The target is the phage gp6-like head-tail connector protein from Lactobacillus.

Target sequence: MTEKQFKEHYLKILNSSSIEDVEQREKIIRTEVQALADIDGILFETALGKIESIFIDQYFQEDDEKVAEQLQMAASGLMMMKMLTVKEPSDDED

Starting nanobody, numbered sequentially along the chain: QVQLVESGGGLVQPGGSLRLSCAASGFTSRLDYMAWFRQAPGKEREGVSWLYLGDGKTTYVDSVKDRFTISRHNANNTVYLQMNMLKPEDTAIYYCAAALSFYFLITQSPMAYWGQGTQVTVSS

A model of the two together, with the target as the first chain:
């Protein structure tokens, strides 16, 4: 994946934080994370973790409160996506 | 269920060093992050350092950067916080935390796991 391709998908996920419709936000995040996964030939969950990690790094480097809030909101969307897709329990019957 | 147990706190003089340990057990849930937080007297609990378990990436708040090092033992979910050049303002209860998502750590959510804390006192 080129740096330009990555930034395109990253920005779409980041900018989805301003979308009011929760279902539309989720669809955008899922679509862009899946595109990143497909380009790199990795699992969706792996791509999701990589993106979350980058938002976290930028959150701690960010001095602008408004941008930091945007990053936190985008991170909440990634958290929700992680909860929906990573939570595939092979739950034990203890 | 995950249990976190901190150790290594104590009394130390300014300029001294301490190493905190956090042993995580009960690995029935997937965890991607471990972190250290601290709460000074009369203040809100604040994040100090974070570790992504996937690739070992570390993050620090500016006030501890270059003085504190978060690390992990190679084979398990034991995390350390090496604290060097300690100052009186580092006096706090230090908490270990773990979570599936970093969002739970930055919001200090009940969805994260928290230890009971270990006291660090920096005083001459």
């Amino acid at each position: 994946m080129t740096e330009k391709q990555f930034k395109e998908h990253y920005l779409k996920i980041l900018n989805s934080s301003s979308i009011e419709d929760v279902e539309q936000r989720e669809k955008i995040i899922r679509t862009e994370v899946q595109a990143l996964a497909d380009i790199d030939g990795i699992l969706f969950e792996t791509a999701l973790g990589k993106i979350e990690s980058i938002f976290i790094d930028q959150y701690f480097q960010e001095d602008d409160e408004k941008v930091a809030e945007q990053l936190q909101m985008a991170a909440s969307g990634l958290m929700m996506m992680k909860m929906l897709t990573v939570k595939e329990p092979s739950d034990d019957e203890d | 269920q995950v249990q976190l147990v901190e150790s290594g706190g104590g009394l130390v003089q300014p300029g001294g060093s301490l190493r905190l340990s956090c042993a995580a057990s009960g690995f029935t849930s997937r965890l991607d992050y471990m972190a250290w937080f601290r709460q000074a007297p009369g203040k809100e609990r604040e994040g100090v350092s974070w570790l992504y378990l996937g690739d070992g990436k570390t993050t620090y708040v500016d006030s501890v950067k270059d003085r504190f090092t978060i690390s992990r033992h190679n084979a398990n979910n034991t995390v350390y916080l090496q604290m060097n050049m300690l100052k009186p303002e580092d006096t706090a209860i230090y908490y270990c935390a773990a979570a599936l998502s970093f969002y739970f750590l930055i919001t200090q959510s009940p969805m994260a796991y928290w230890g009971q804390g270990t006291q660090v006192t920096v005083s001459s």

All structures and binding outcomes here are computed predictions, and none comes from an experiment.

With the starting design as the baseline, K57→Q lowers predicted affinity for the target. In the binder's CDR2, K57 forms a salt bridge with target D57, whereas the glutamine mutant cannot be placed reliably on the target. Losing the positive charge probably accounts for this, and the starting sequence remains the working design.

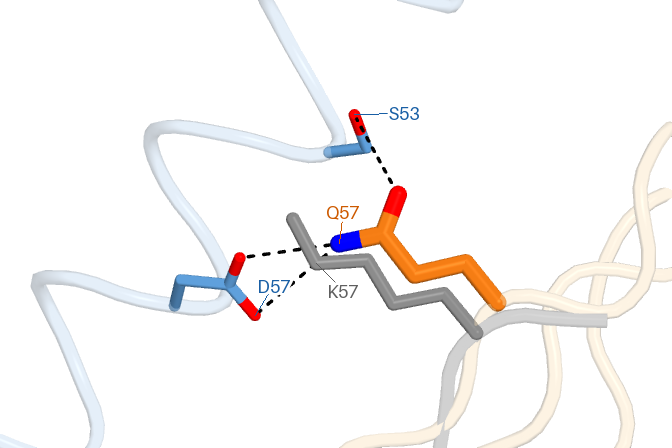
K57→Q beside target S53 and D57, with the old side chain in gray, the new one in orange and target residues in blue. Here and below, any dashes link polar atoms that lie close in one sampled model; only those that persist from model to model count as bonds in the text.

With Y52→Q/D55→F, the binder is expected to bind more avidly. In CDR2, Y52 only grazes target G49 and D55 has no steady partner. The new Q52 hydrogen-bonds to the G49 backbone, while the new F55 lies against target T46, G49 and K50. Binder T59 also gains contact with target I56, though S101 and the F102 backbone lose hydrogen bonds to target E52. Neither substitution can be credited alone, and both enter the working design.

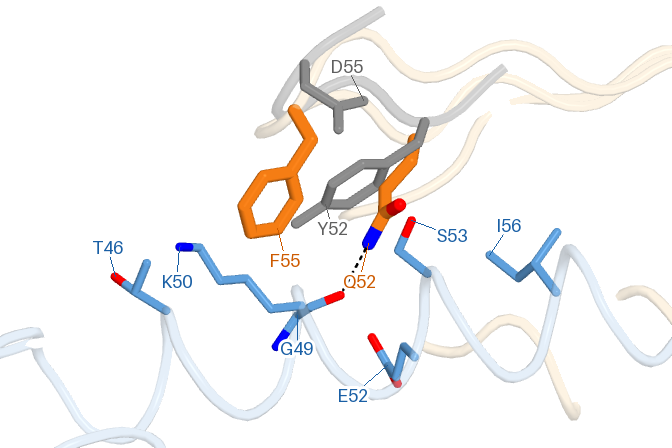
Y52→Q/D55→F with target T46, G49, K50, E52, S53 and I56.

Relative to the working design, K57→D makes the nanobody a poorer predicted binder. Lysine rests on target S53 and pairs with target D57, but aspartate merely brushes S53. Binder Q52 also loses its hydrogen bond, and gains elsewhere do not compensate. As with glutamine, the missing charge pair is the likely cost, so K57 stays.

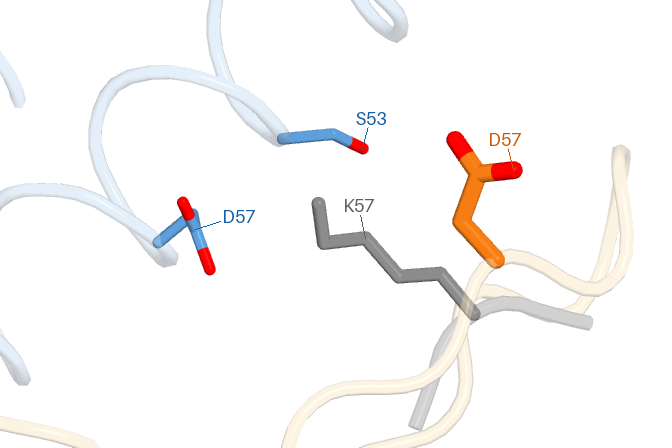
K57→D near target S53 and D57.

Modelled binding after L100→Q is weaker. This CDR3 position keeps its backbone hydrogen bond to target K82, but trades packing against K82 and V86 for contact with M83. A polar amide seems less suited than leucine to valine and the hydrocarbon stem of lysine. The substitution is dropped.

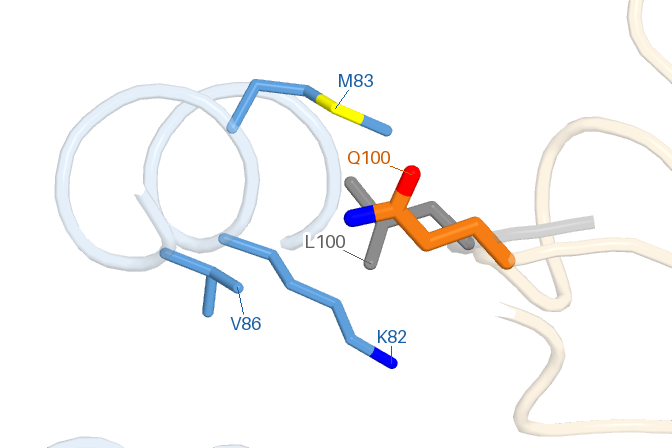
L100→Q with target K82, M83 and V86.

Benchmarked against the working design, the Q52→R mutant ranks far lower for predicted binding. Glutamine hydrogen-bonds to the backbone of target G49, while arginine yields no dependable complex. A longer, positive side chain may fit poorly against this helix, near target K50. Q52 is kept.

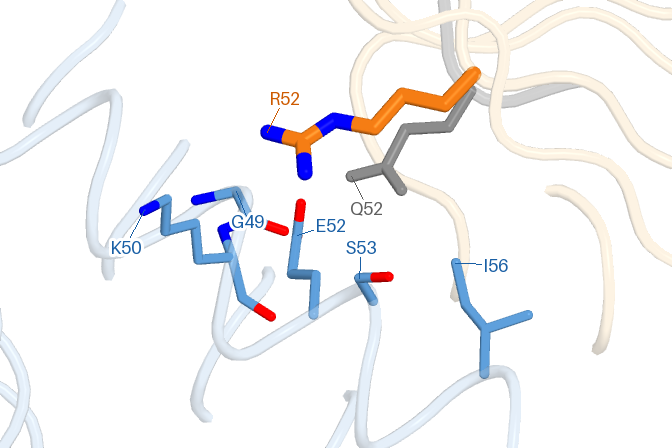
Q52→R laid onto the earlier design's pose, with target G49, K50, E52, S53 and I56.

Taking the working design as the baseline, F55→S sharply lowers computed affinity and leaves the binding mode uncertain. Serine is presumably too small to cover target T46, G49 and K50 as the phenyl ring does. This suggests that binder F55 matters when Q52 is present, and it is retained.

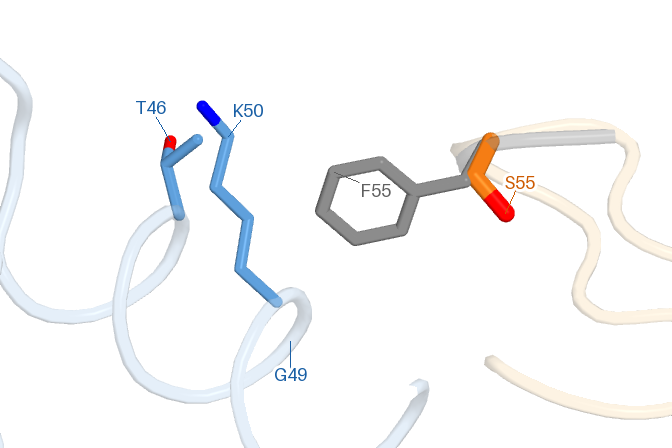
F55→S superimposed on the earlier design's pose, with target T46, G49 and K50.

With S101→R, the binder is predicted to bind much less avidly. The small CDR3 serine sits against target M79, and the mutant has no reliable placement. Arginine may crowd this spot or bring its charge too near target K82, so serine remains.

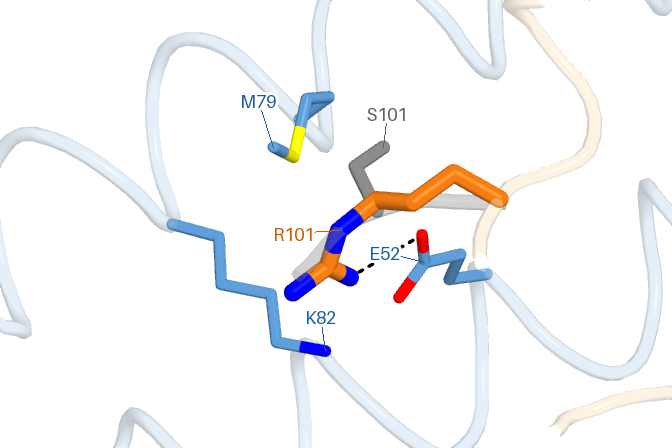
S101→R among target E52, M79 and K82.

Compared with the working design, Y103→W gives a far poorer binder in the prediction. The CDR3 tyrosine lies along a target helix, touching Q72, A75, S76 and M79. No convincing complex emerges with tryptophan, whose larger ring system may not fit that surface. The mutant is set aside.

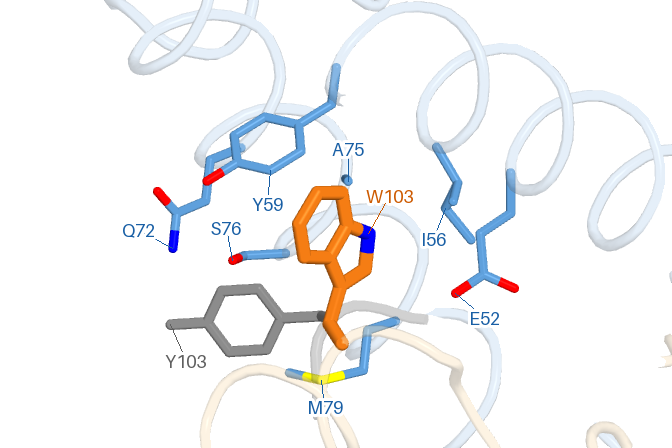
Y103→W with target residues including Q72, A75, S76 and M79.

Predicted binding after Y33→F is about the same. In CDR1, Y33 hydrogen-bonds to target E52 and packs against E52 and I56. Phenylalanine preserves the packing without the bond, suggesting that the ring matters more than the hydroxyl. The working design is unchanged.

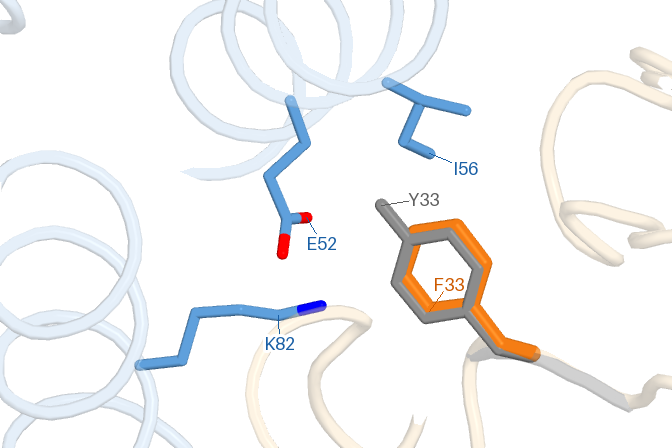
Y33→F beside target E52, I56 and K82.

Set against the working design, the Y33→T mutant ranks lower for computed binding. Threonine makes no lasting target contact, probably because it cannot reach E52 and I56 as a ring does. Binder Q52 and S101 gain contacts, but L100 stops packing against target K82. Threonine is not adopted.

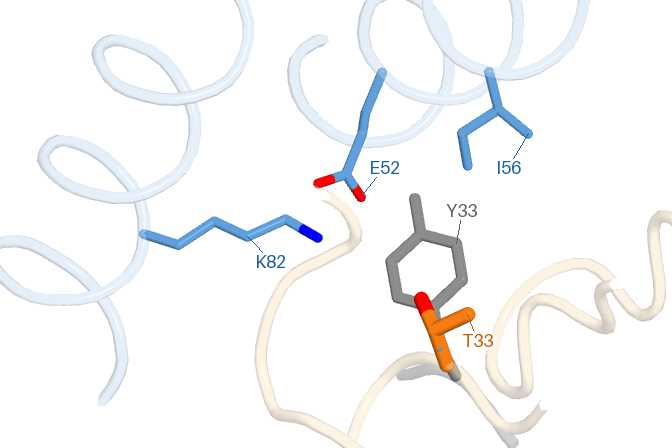
Y33→T with target E52, I56 and K82.

From the same baseline, Y103→S greatly lowers predicted affinity. Tyrosine spans target Q72, A75, S76 and M79, whereas the serine mutant settles into no clear position. Since both a larger and a smaller residue fare badly, the site appears to need a side chain near tyrosine's size and shape. Y103 stays.

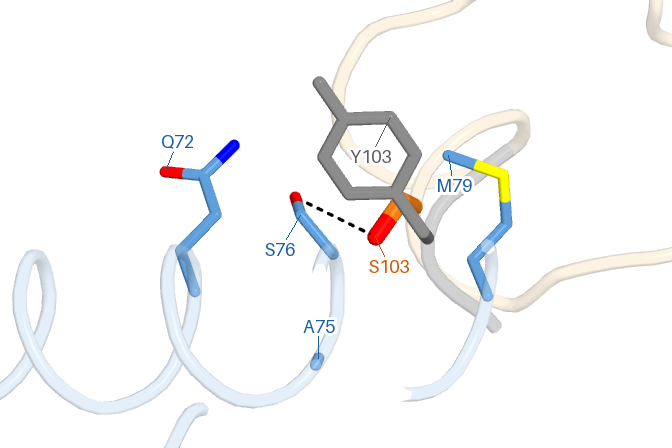
Y103→S facing target Q72, A75, S76 and M79.

With Y33→D, the binder is expected to bind far less avidly, and its position on the target becomes uncertain. Aspartate removes the ring that touches target E52 and I56 and would put a negative charge near E52. That repulsion could explain a larger loss than with threonine. The mutant is discarded.

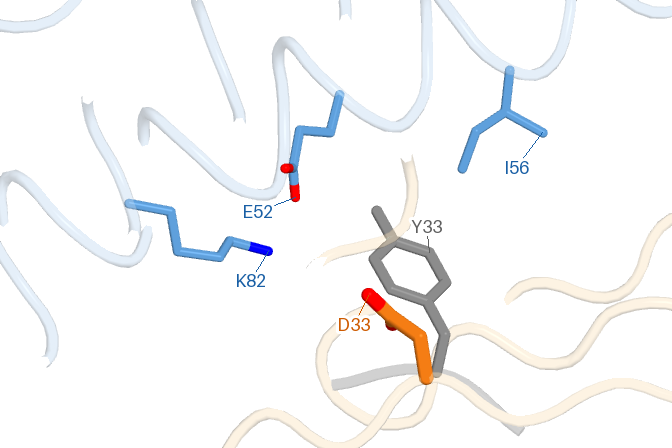
Y33→D laid onto the earlier design's pose, with target E52, I56 and K82.

Relative to the working design, L100→F makes the nanobody a better predicted binder. Phenylalanine keeps the backbone hydrogen bond to target K82 and the packing against K82 and V86, and also reaches M83. The broader nonpolar contact apparently outweighs lost packing between binder Y33 and target E52, and between binder Y103 and target Q72. F100 is carried forward.

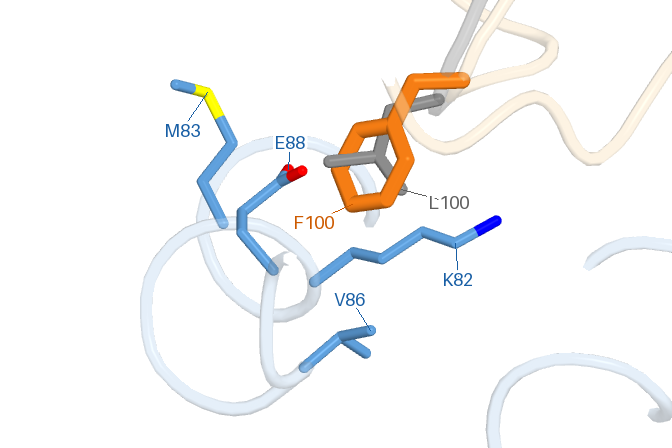
L100→F with target K82, M83, V86 and E88.

Computed binding after F102→I/F104→V is much weaker. In CDR3, F102 nestles among the target's E52, F55, I56, A75 and L78, while F104 touches target M79. The smaller, branched replacements give no trustworthy complex, perhaps because they leave this largely hydrophobic surface poorly filled. Their separate effects are unknown, and both phenylalanines remain.

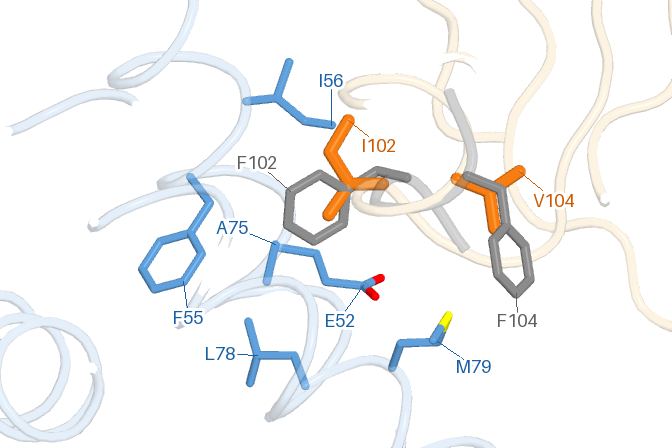
F102→I/F104→V with target E52, F55, I56, A75, L78 and M79.

Benchmarked against the working design, the D32→L mutant ranks far lower for predicted binding. D32 in CDR1 forms a salt bridge with target K82, which leucine cannot do, and the mutant lacks a well-defined placement. The charge pair appears important, and D32 is kept.

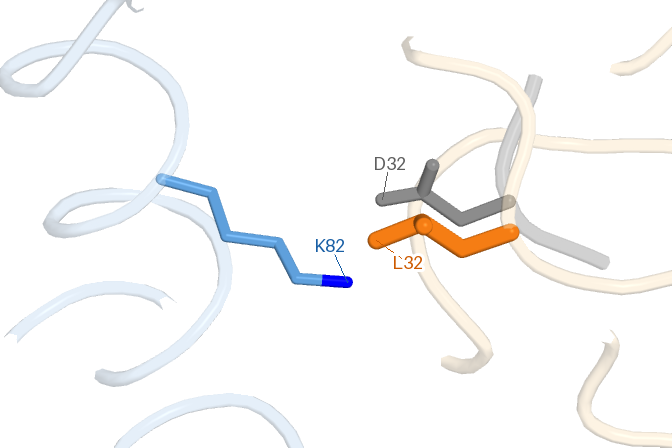
D32→L beside target K82.

With the working design as the baseline, Y33→H raises modelled affinity. Histidine keeps the hydrogen bond to target E52 and packs against E52 instead of I56. Binder Q52 gains a hydrogen bond to target S53, and binder S29 meets target P89. In exchange, binder D32 approaches the like-charged E52, and binder R30 and I106 lose contact with target V86 and Q72, respectively. A compact polar ring may suit the glutamate better, though the many shifts obscure the cause. H33 joins the working design.

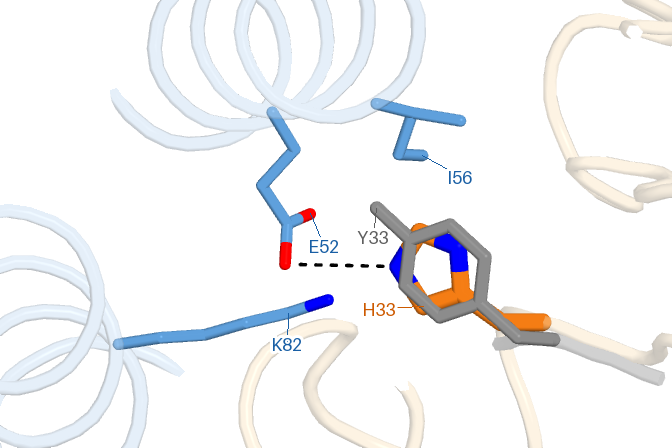
Y33→H near target E52, I56 and K82.

With M111→R, the binder is predicted to bind much as before. Neither side chain at this CDR3 position steadily touches the target, which probably explains the indifference, although binder S29 loses contact with target P89. M111 is retained.

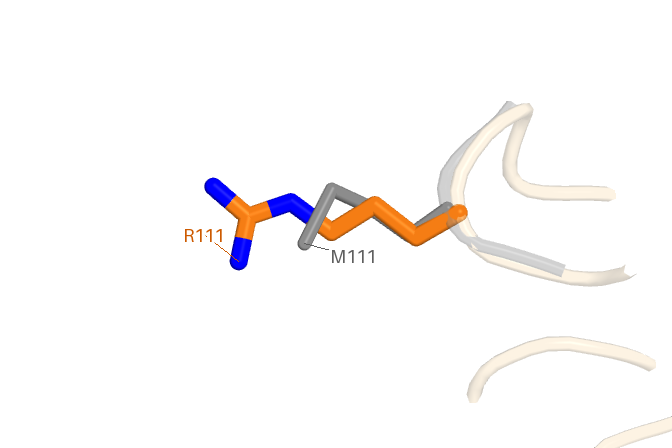
M111→R, with no target residue close enough to be drawn.

The best design carries Y33→H/Y52→Q/D55→F/L100→F. It ranks far above the start for predicted binding, and its interface is modelled with moderate confidence.

Final sequence: QVQLVESGGGLVQPGGSLRLSCAASGFTSRLDHMAWFRQAPGKEREGVSWLQLGFGKTTYVDSVKDRFTISRHNANNTVYLQMNMLKPEDTAIYYCAAAFSFYFLITQSPMAYWGQGTQVTVSS

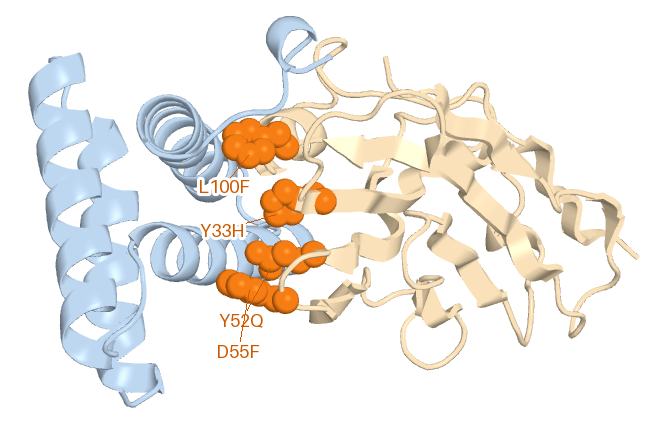
The final complex, with the target in pale blue, the binder in pale orange and the side chains that differ from the start as orange spheres.

The predictions favor a binder that covers this target's helices with aromatic side chains. In CDR3, F100 lies over target K82, M83 and V86, F102 occupies the patch around target F55, I56, A75 and L78, and Y103 and F104 meet target M79. In CDR2, binder F55 covers target T46, G49 and K50.

Around this packing, they favor matched polar groups on the binder: an acid at 32 for target K82, a lysine at 57 for target D57, and a glutamine at 52 for target G49 and S53. Binder position 33 prefers a ring against target E52, with histidine the best of those tried.

The changes to avoid, by these predictions, are breaking either of those salt bridges, introducing arginine at binder position 52 or 101, placing a polar amide at 100, and enlarging Y103 to tryptophan. Replacing the rings at 33, 55 or 103 with small side chains is also disfavored, as is shrinking F102 and F104 together.